The target is an ArsR family transcriptional regulator from Halobacteria.

Target sequence: MNGRQSKRADEPTPRDHGHDGQPELADISTETVCDLLGDRYARRLLTLLVERPRTGRELIEETDMSRPTVYRRLGRLRTSGLVRTETELDTDGHHRNRFYATVNGCDFAVGDTGIETRVRPSDDDRSGRGGSITSGHDE

Starting nanobody binder, numbered sequentially along the chain: QVQLVESGGGLVQPGGRLRLSCAASGFTFSDAIMQWYRQSPGTERELVAAIDLDGTSTDYGDSVKGRFTISRDNAKTTVYLEMNSLKPEDTATYYCSALEGLLRYWGRGTQVTVSS

Co-folded model of the target and the binder:
Amino acid sequence: MNGRQSKRADEPTPRDHGHDGQPELADISTETVCDLLGDRYARRLLTLLVERPRTGRELIEETDMSRPTVYRRLGRLRTSGLVRTETELDTDGHHRNRFYATVNGCDFAVGDTGIETRVRPSDDDRSGRGGSITSGHDE
Amino acid sequence: QVQLVESGGGLVQPGGRLRLSCAASGFTFSDAIMQWYRQSPGTERELVAAIDLDGTSTDYGDSVKGRFTISRDNAKTTVYLEMNSLKPEDTATYYCSALEGLLRYWGRGTQVTVSS
Repeated sequence: MNGRQSKRADEPTPRDHGHDGQPELADISTETVCDLLGDRYARRLLTLLVERPRTGRELIEETDMSRPTVYRRLGRLRTSGLVRTETELDTDGHHRNRFYATVNGCDFAVGDTGIETRVRPSDDDRSGRGGSITSGHDE
Repeated sequence: QVQLVESGGGLVQPGGRLRLSCAASGFTFSDAIMQWYRQSPGTERELVAAIDLDGTSTDYGDSVKGRFTISRDNAKTTVYLEMNSLKPEDTATYYCSALEGLLRYWGRGTQVTVSS
């Protein structure tokens, strides 16, 4: 969102509130990114999810974090937009969640107005729902 | 096509109560973070409340904490904002928002006016 130019005076154009049902990329504040990446547990979870998607059980097993710790951090990551969740059926027909990182990197810049951050969305998260017809060999 | 339709706004006296609703369609509601934002003229849109996928985790802006309650009904694909002890400072257009990964959707908003 910091890249948005306000050079247009404004109005007569339609309001830029997404009224036509088109999504916008979430603006993740620098404070939020810094808080999450400064949390060692959130950072560890995000690192694993950037490598590949994982279930909650896999995250608990691979990190030795308690279940409440894992889910509390996943919630913060999800609310920020850095993680998304897909509900799926396991082989027993029970629902379970699989967690995905929405980014593959983050850039930091220190300048005249303080620290600015930019996340780099992963290819899947511009249009990742339902998969892409052209993604036949990305697995 | 994603739609978020807010309702329940109106004029209320200070100390009053309102309940906002947001009916959602066009996406997998249970996989999205649902949020309420508000905006007064001349100000930036601010986060009021957020609720995780299954409703077990919520967050609130400092100025509304203890007075507002967000909830969701995934079967009805609807998110709610219960607003108690309303103050003139709560006067704003309230917007429903859905966050699915990095994609954010907005509703059209509903006006809440708190006035004597």

All structures and binding effects here are inferred by computation, not observed.

## Step 1: Y105N

Problem: Y105, in the binder's CDR3 loop, rests against target P23. How does Y105N fare?

Solution: Predicted affinity decreases sharply, and no reliable pose emerges. Aromatic rings stack well on proline, and asparagine probably cannot replace that surface.

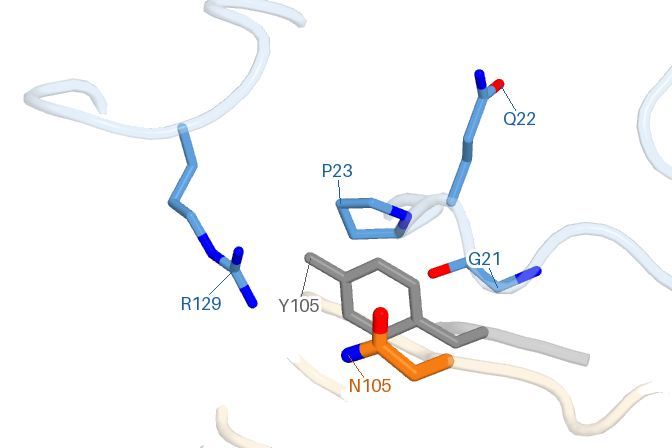
Y105N near target Q22 and P23, with the old side chain gray, the new one orange and target residues blue. These views use one predicted model apiece and draw its polar contacts as dashes; the text counts only contacts that most of the models share.

## Step 2: L102Q

Problem: CDR3's L102 makes a backbone hydrogen bond with target A26 and nestles against I28, G81, T102 and P121. What does L102Q do?

Solution: Computed binding goes far down, leaving the pose uncertain. A polar amide likely suits this largely nonpolar patch poorly.

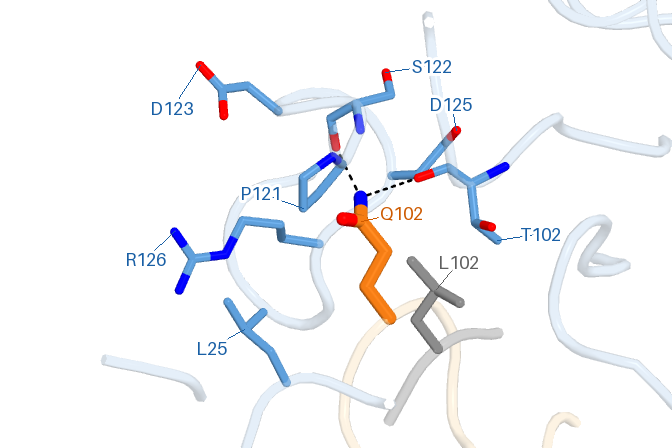
L102Q near target L25, T102 and P121.

## Step 3: L103F

Problem: CDR3's L103 also touches target P23. What follows from L103F?

Solution: The calculation disfavors it and gives no dependable pose. The side chain stays hydrophobic, so shape may be the difficulty.

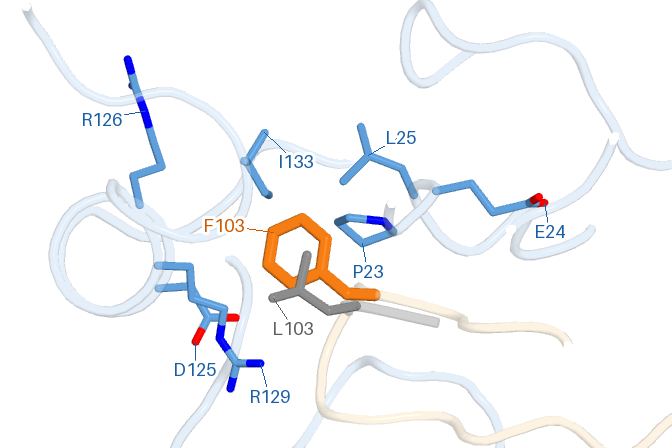
L103F beside target P23, E24 and L25.

## Step 4: L103P

Problem: L103P replaces the same leucine against target P23. How does proline compare?

Solution: Predicted affinity decreases greatly, and the binder cannot be placed reliably. Proline may distort the backbone between two residues that hydrogen-bond to the target.

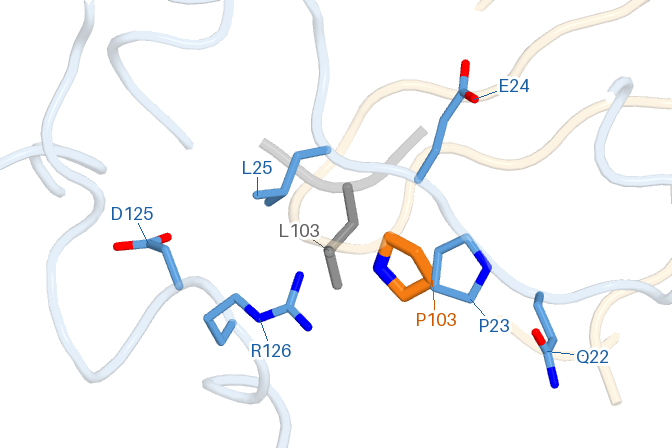
L103P laid onto the earlier pose, near target P23 and E24.

## Step 5: Y105D

Problem: Y105D puts an acid in place of the CDR3 ring touching target P23. What happens?

Solution: It is strongly disfavored by the calculation, with no clear pose. As with asparagine, losing the ring is the likely cause.

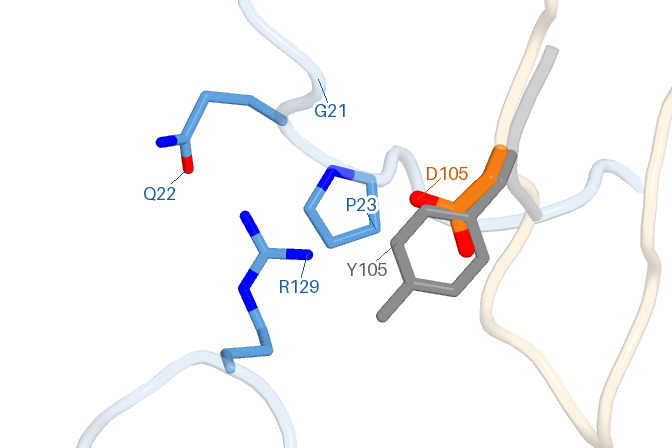
Y105D near target G21, Q22 and P23.

## Step 6: L53P

Problem: L53, in the binder's CDR2, lies against target R78 and T85. What does L53P change?

Solution: Computed binding holds about level, and the start remains the running best. In a shifted pose, proline touches target T79, and the salt bridge to target R78 passes from binder D52 to D31. Gains and losses may cancel.

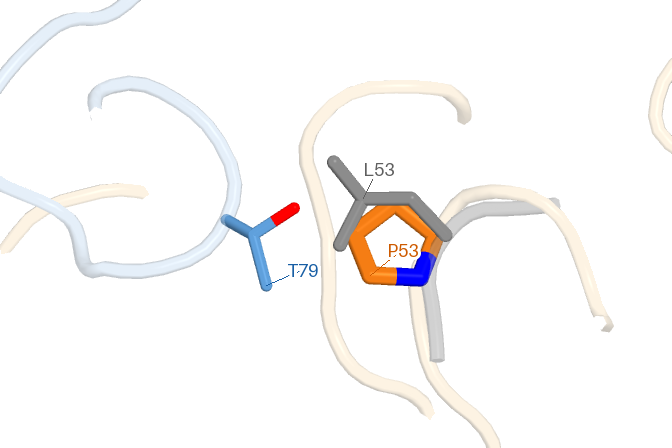
L53P near target T79, with the old binder laid onto the new pose.

## Step 7: L99W

Problem: CDR3's L99 only grazes target A26, R78, T79 and G81. How does L99W fare?

Solution: Predicted affinity decreases steeply, and no trustworthy pose results. There may be too little room for tryptophan.

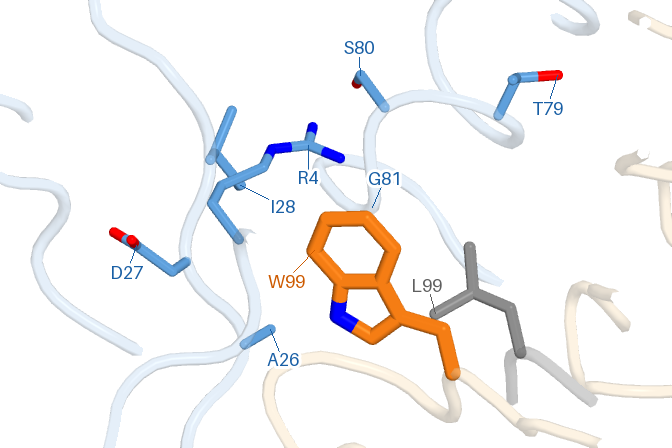
L99W among target A26, T79 and G81.

## Step 8: E100H

Problem: CDR3's E100 forms a salt bridge with target R129. What does E100H do?

Solution: Computed binding goes up, making this the running best. The pose shifts: histidine lies against target R84 and hydrogen-bonds to the T85 backbone, while binder R108 meets target H19. These contacts may outweigh the lost charge pair.

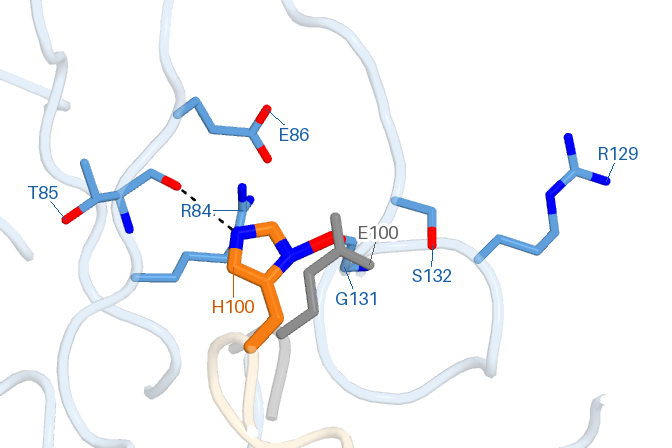
E100H near target R84, T85 and R129.

## Step 9: G55D

Problem: CDR2's G55 has no lasting contact with the target. What follows from G55D?

Solution: The calculation favors it, and it joins E100H in the running best. Aspartate makes no stable contact either, so the contacts do not explain the gain.

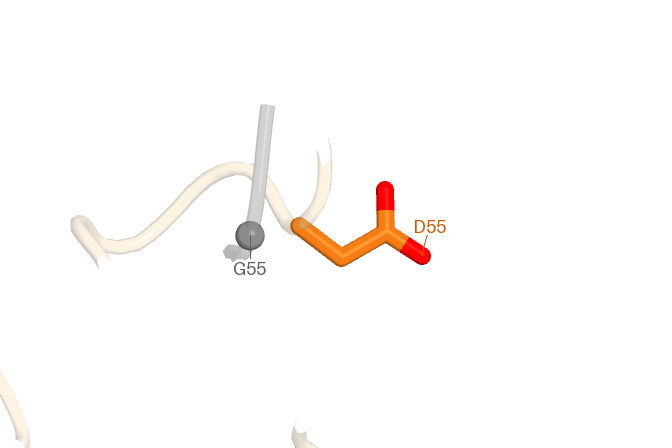
G55D, with no target residue close enough to draw.

## Step 10: R104F

Problem: CDR3's R104 pairs backbone to backbone with target E24. How does R104F fare?

Solution: Predicted affinity decreases sharply, with no reliable pose. Although the hydrogen bond needs no particular side chain, a bulky ring may fit poorly beside it.

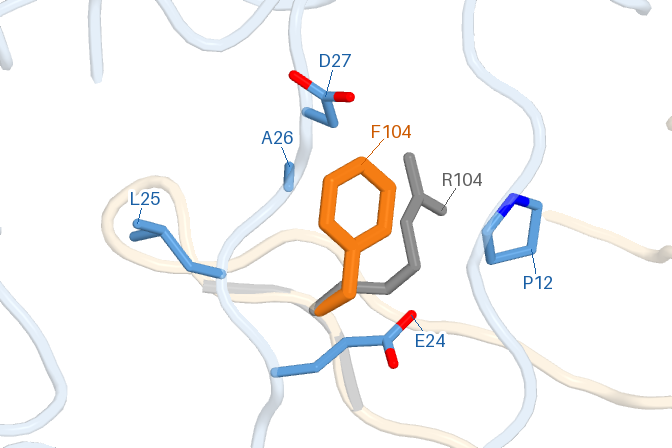
R104F laid onto the earlier pose, near target E24 and A26.

## Step 11: H100E

Problem: Binder H100 contacts target R84 and the T85 backbone. With G55D present, what does the reversal H100E do?

Solution: Computed binding goes down, so histidine stays. Glutamate merely brushes target S127, and binder W106 loses its packing against target E24. This supports a contribution from histidine's contacts.

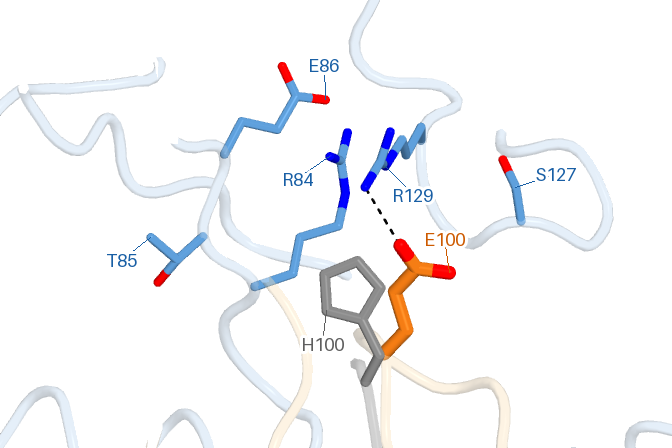
H100E near target R84, T85 and S127.

## Step 12: T28Y

Problem: T28, in the binder's CDR1, makes no consistent target contact. What does T28Y change?

Solution: Predicted affinity increases, and the swap enters the running best. Tyrosine reaches target T85. As the pose shifts, binder D31 leaves target E86 and T87 for a salt bridge with R78 and hydrogen bonds with T85. Both the ring and the rearrangement may help.

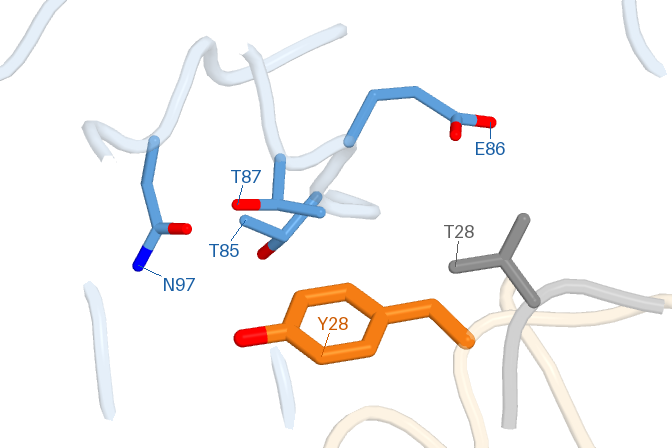
T28Y beside target T85, E86 and T87.

## Step 13: R104I

Problem: Binder R104 now leans on target E24 as well as bonding to its backbone. What follows from R104I?

Solution: Computed binding is about unchanged, and arginine stays. In a shifted pose, isoleucine keeps the backbone bond and touches target A26, suggesting that the positive charge is dispensable.

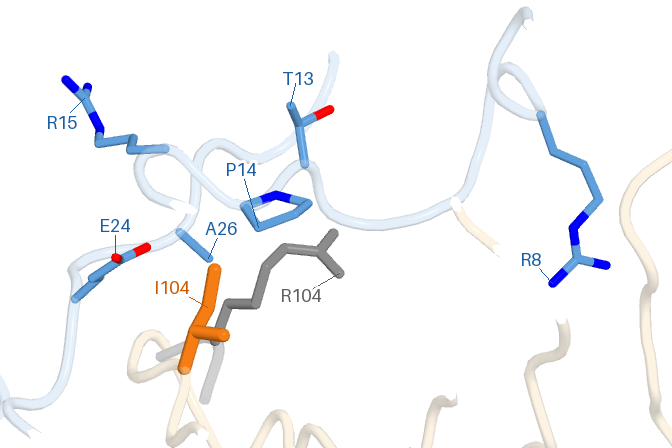
R104I near target E24 and A26.

## Step 14: D54W

Problem: CDR2's D54 has no regular partner on the target. How does D54W fare?

Solution: The calculation strongly disfavors it. Tryptophan meets target R78, T85 and F99, but the pose moves, and binder L53, H100 and L102 lose target R78, R84 and V119, respectively. That disruption may cost more than the new packing and polar bonds repay.

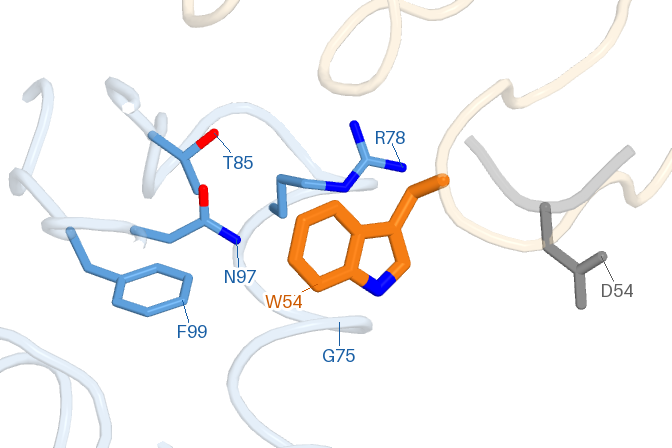
D54W near target R78, T85 and F99, with the old binder laid onto the new pose.

## Step 15: R104Y

Problem: R104Y replaces the CDR3 arginine that bonds to and rests on target E24. What happens?

Solution: Computed binding goes far down. Tyrosine keeps the backbone bond, touches target A26 and hydrogen-bonds to target R8. These contacts do not account for the drop, though it echoes the phenylalanine result.

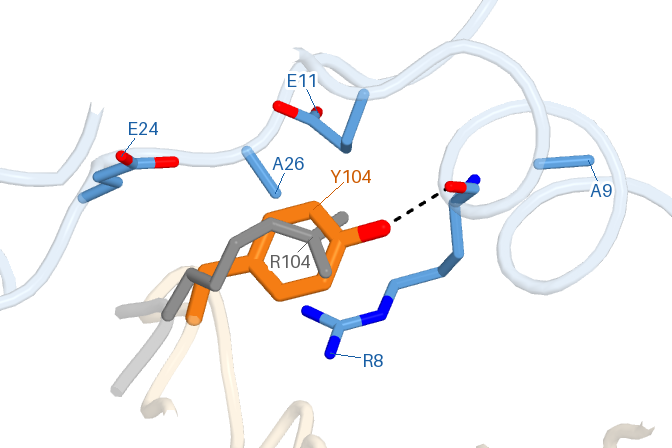
R104Y near target R8, E24 and A26.

## Step 16: L102M

Problem: Binder L102, still bonded to target A26, now sits among I28, T102, V119 and P121. What does L102M do?

Solution: Predicted affinity decreases greatly. Methionine retains most contacts but trades target P121 for V103. Leucine's branched shape may matter in addition to its hydrophobicity.

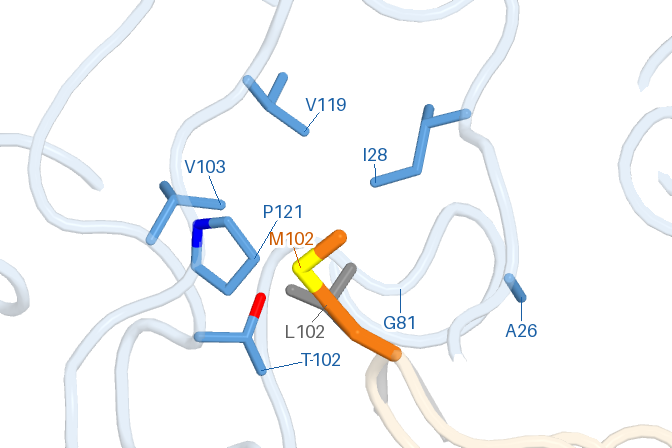
L102M among target I28, V103, V119 and P121.

## Step 17: I33V

Problem: CDR1's I33 touches target Q5 and T79. How does I33V compare?

Solution: The calculation shows no clear preference, so isoleucine stays. The pose shifts, and the shorter valine keeps only T79, suggesting that the Q5 contact adds little.

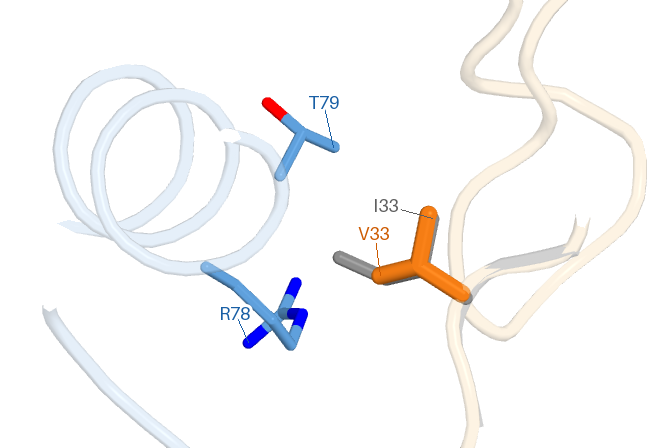
I33V near target R78 and T79, with the old binder laid onto the new pose.

## Step 18: S57T

Problem: CDR2's S57 lightly brushes target R4. What follows from S57T?

Solution: Predicted affinity stays about the same, and the swap is not kept. Threonine is similarly peripheral. Binder L47 gains target K7 while binder L102 loses target V119, perhaps both minor changes.

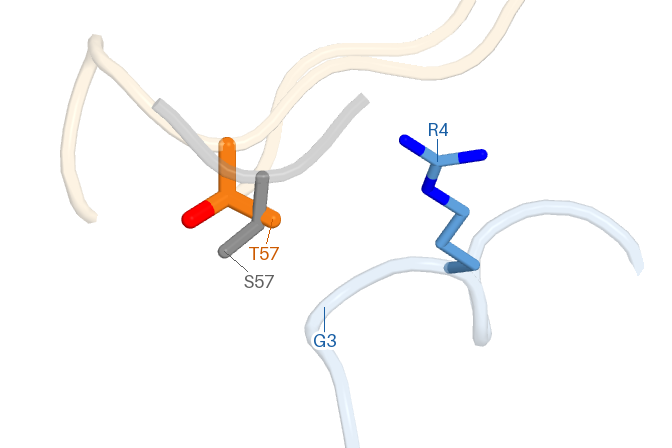
S57T near target G3 and R4.

## What this target wants

The overall best design carries T28Y + G55D + E100H, and its computed binding is far above that of the start.

Final sequence: QVQLVESGGGLVQPGGRLRLSCAASGFYFSDAIMQWYRQSPGTERELVAAIDLDDTSTDYGDSVKGRFTISRDNAKTTVYLEMNSLKPEDTATYYCSALHGLLRYWGRGTQVTVSS

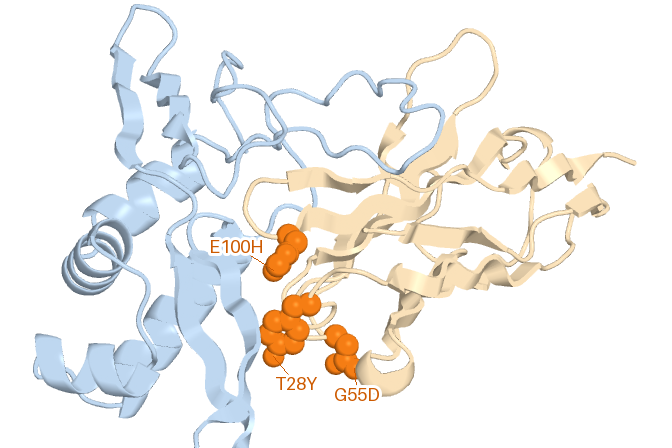
The final complex, with the target pale blue, the binder pale orange and the side chains of T28Y + G55D + E100H as orange spheres.

The predictions favor a CDR3 that runs along target residues 23 to 26, held by backbone hydrogen bonds from binder positions 102 and 104. They prefer leucine at 102 for the patch around target I28 and P121, and leucine at 103 and tyrosine at 105 against target P23. Position 104 accepts arginine or isoleucine. Binder framework residue W106 contacts target H17 and E24, though no swap tests it.

Around target R78, R84 and T85, the predictions favor binder H100 and Y28, with D31 supplying a salt bridge and hydrogen bonds. Aspartate is preferred at binder position 55 without a clear contact, while positions 33, 53 and 57 tolerate the swaps tried.

In the binder, the calculations argue against small polar residues at 105, glutamine or methionine at 102, proline at 103, and large aromatic side chains at 54, 99, 103 or 104, even where these add contacts.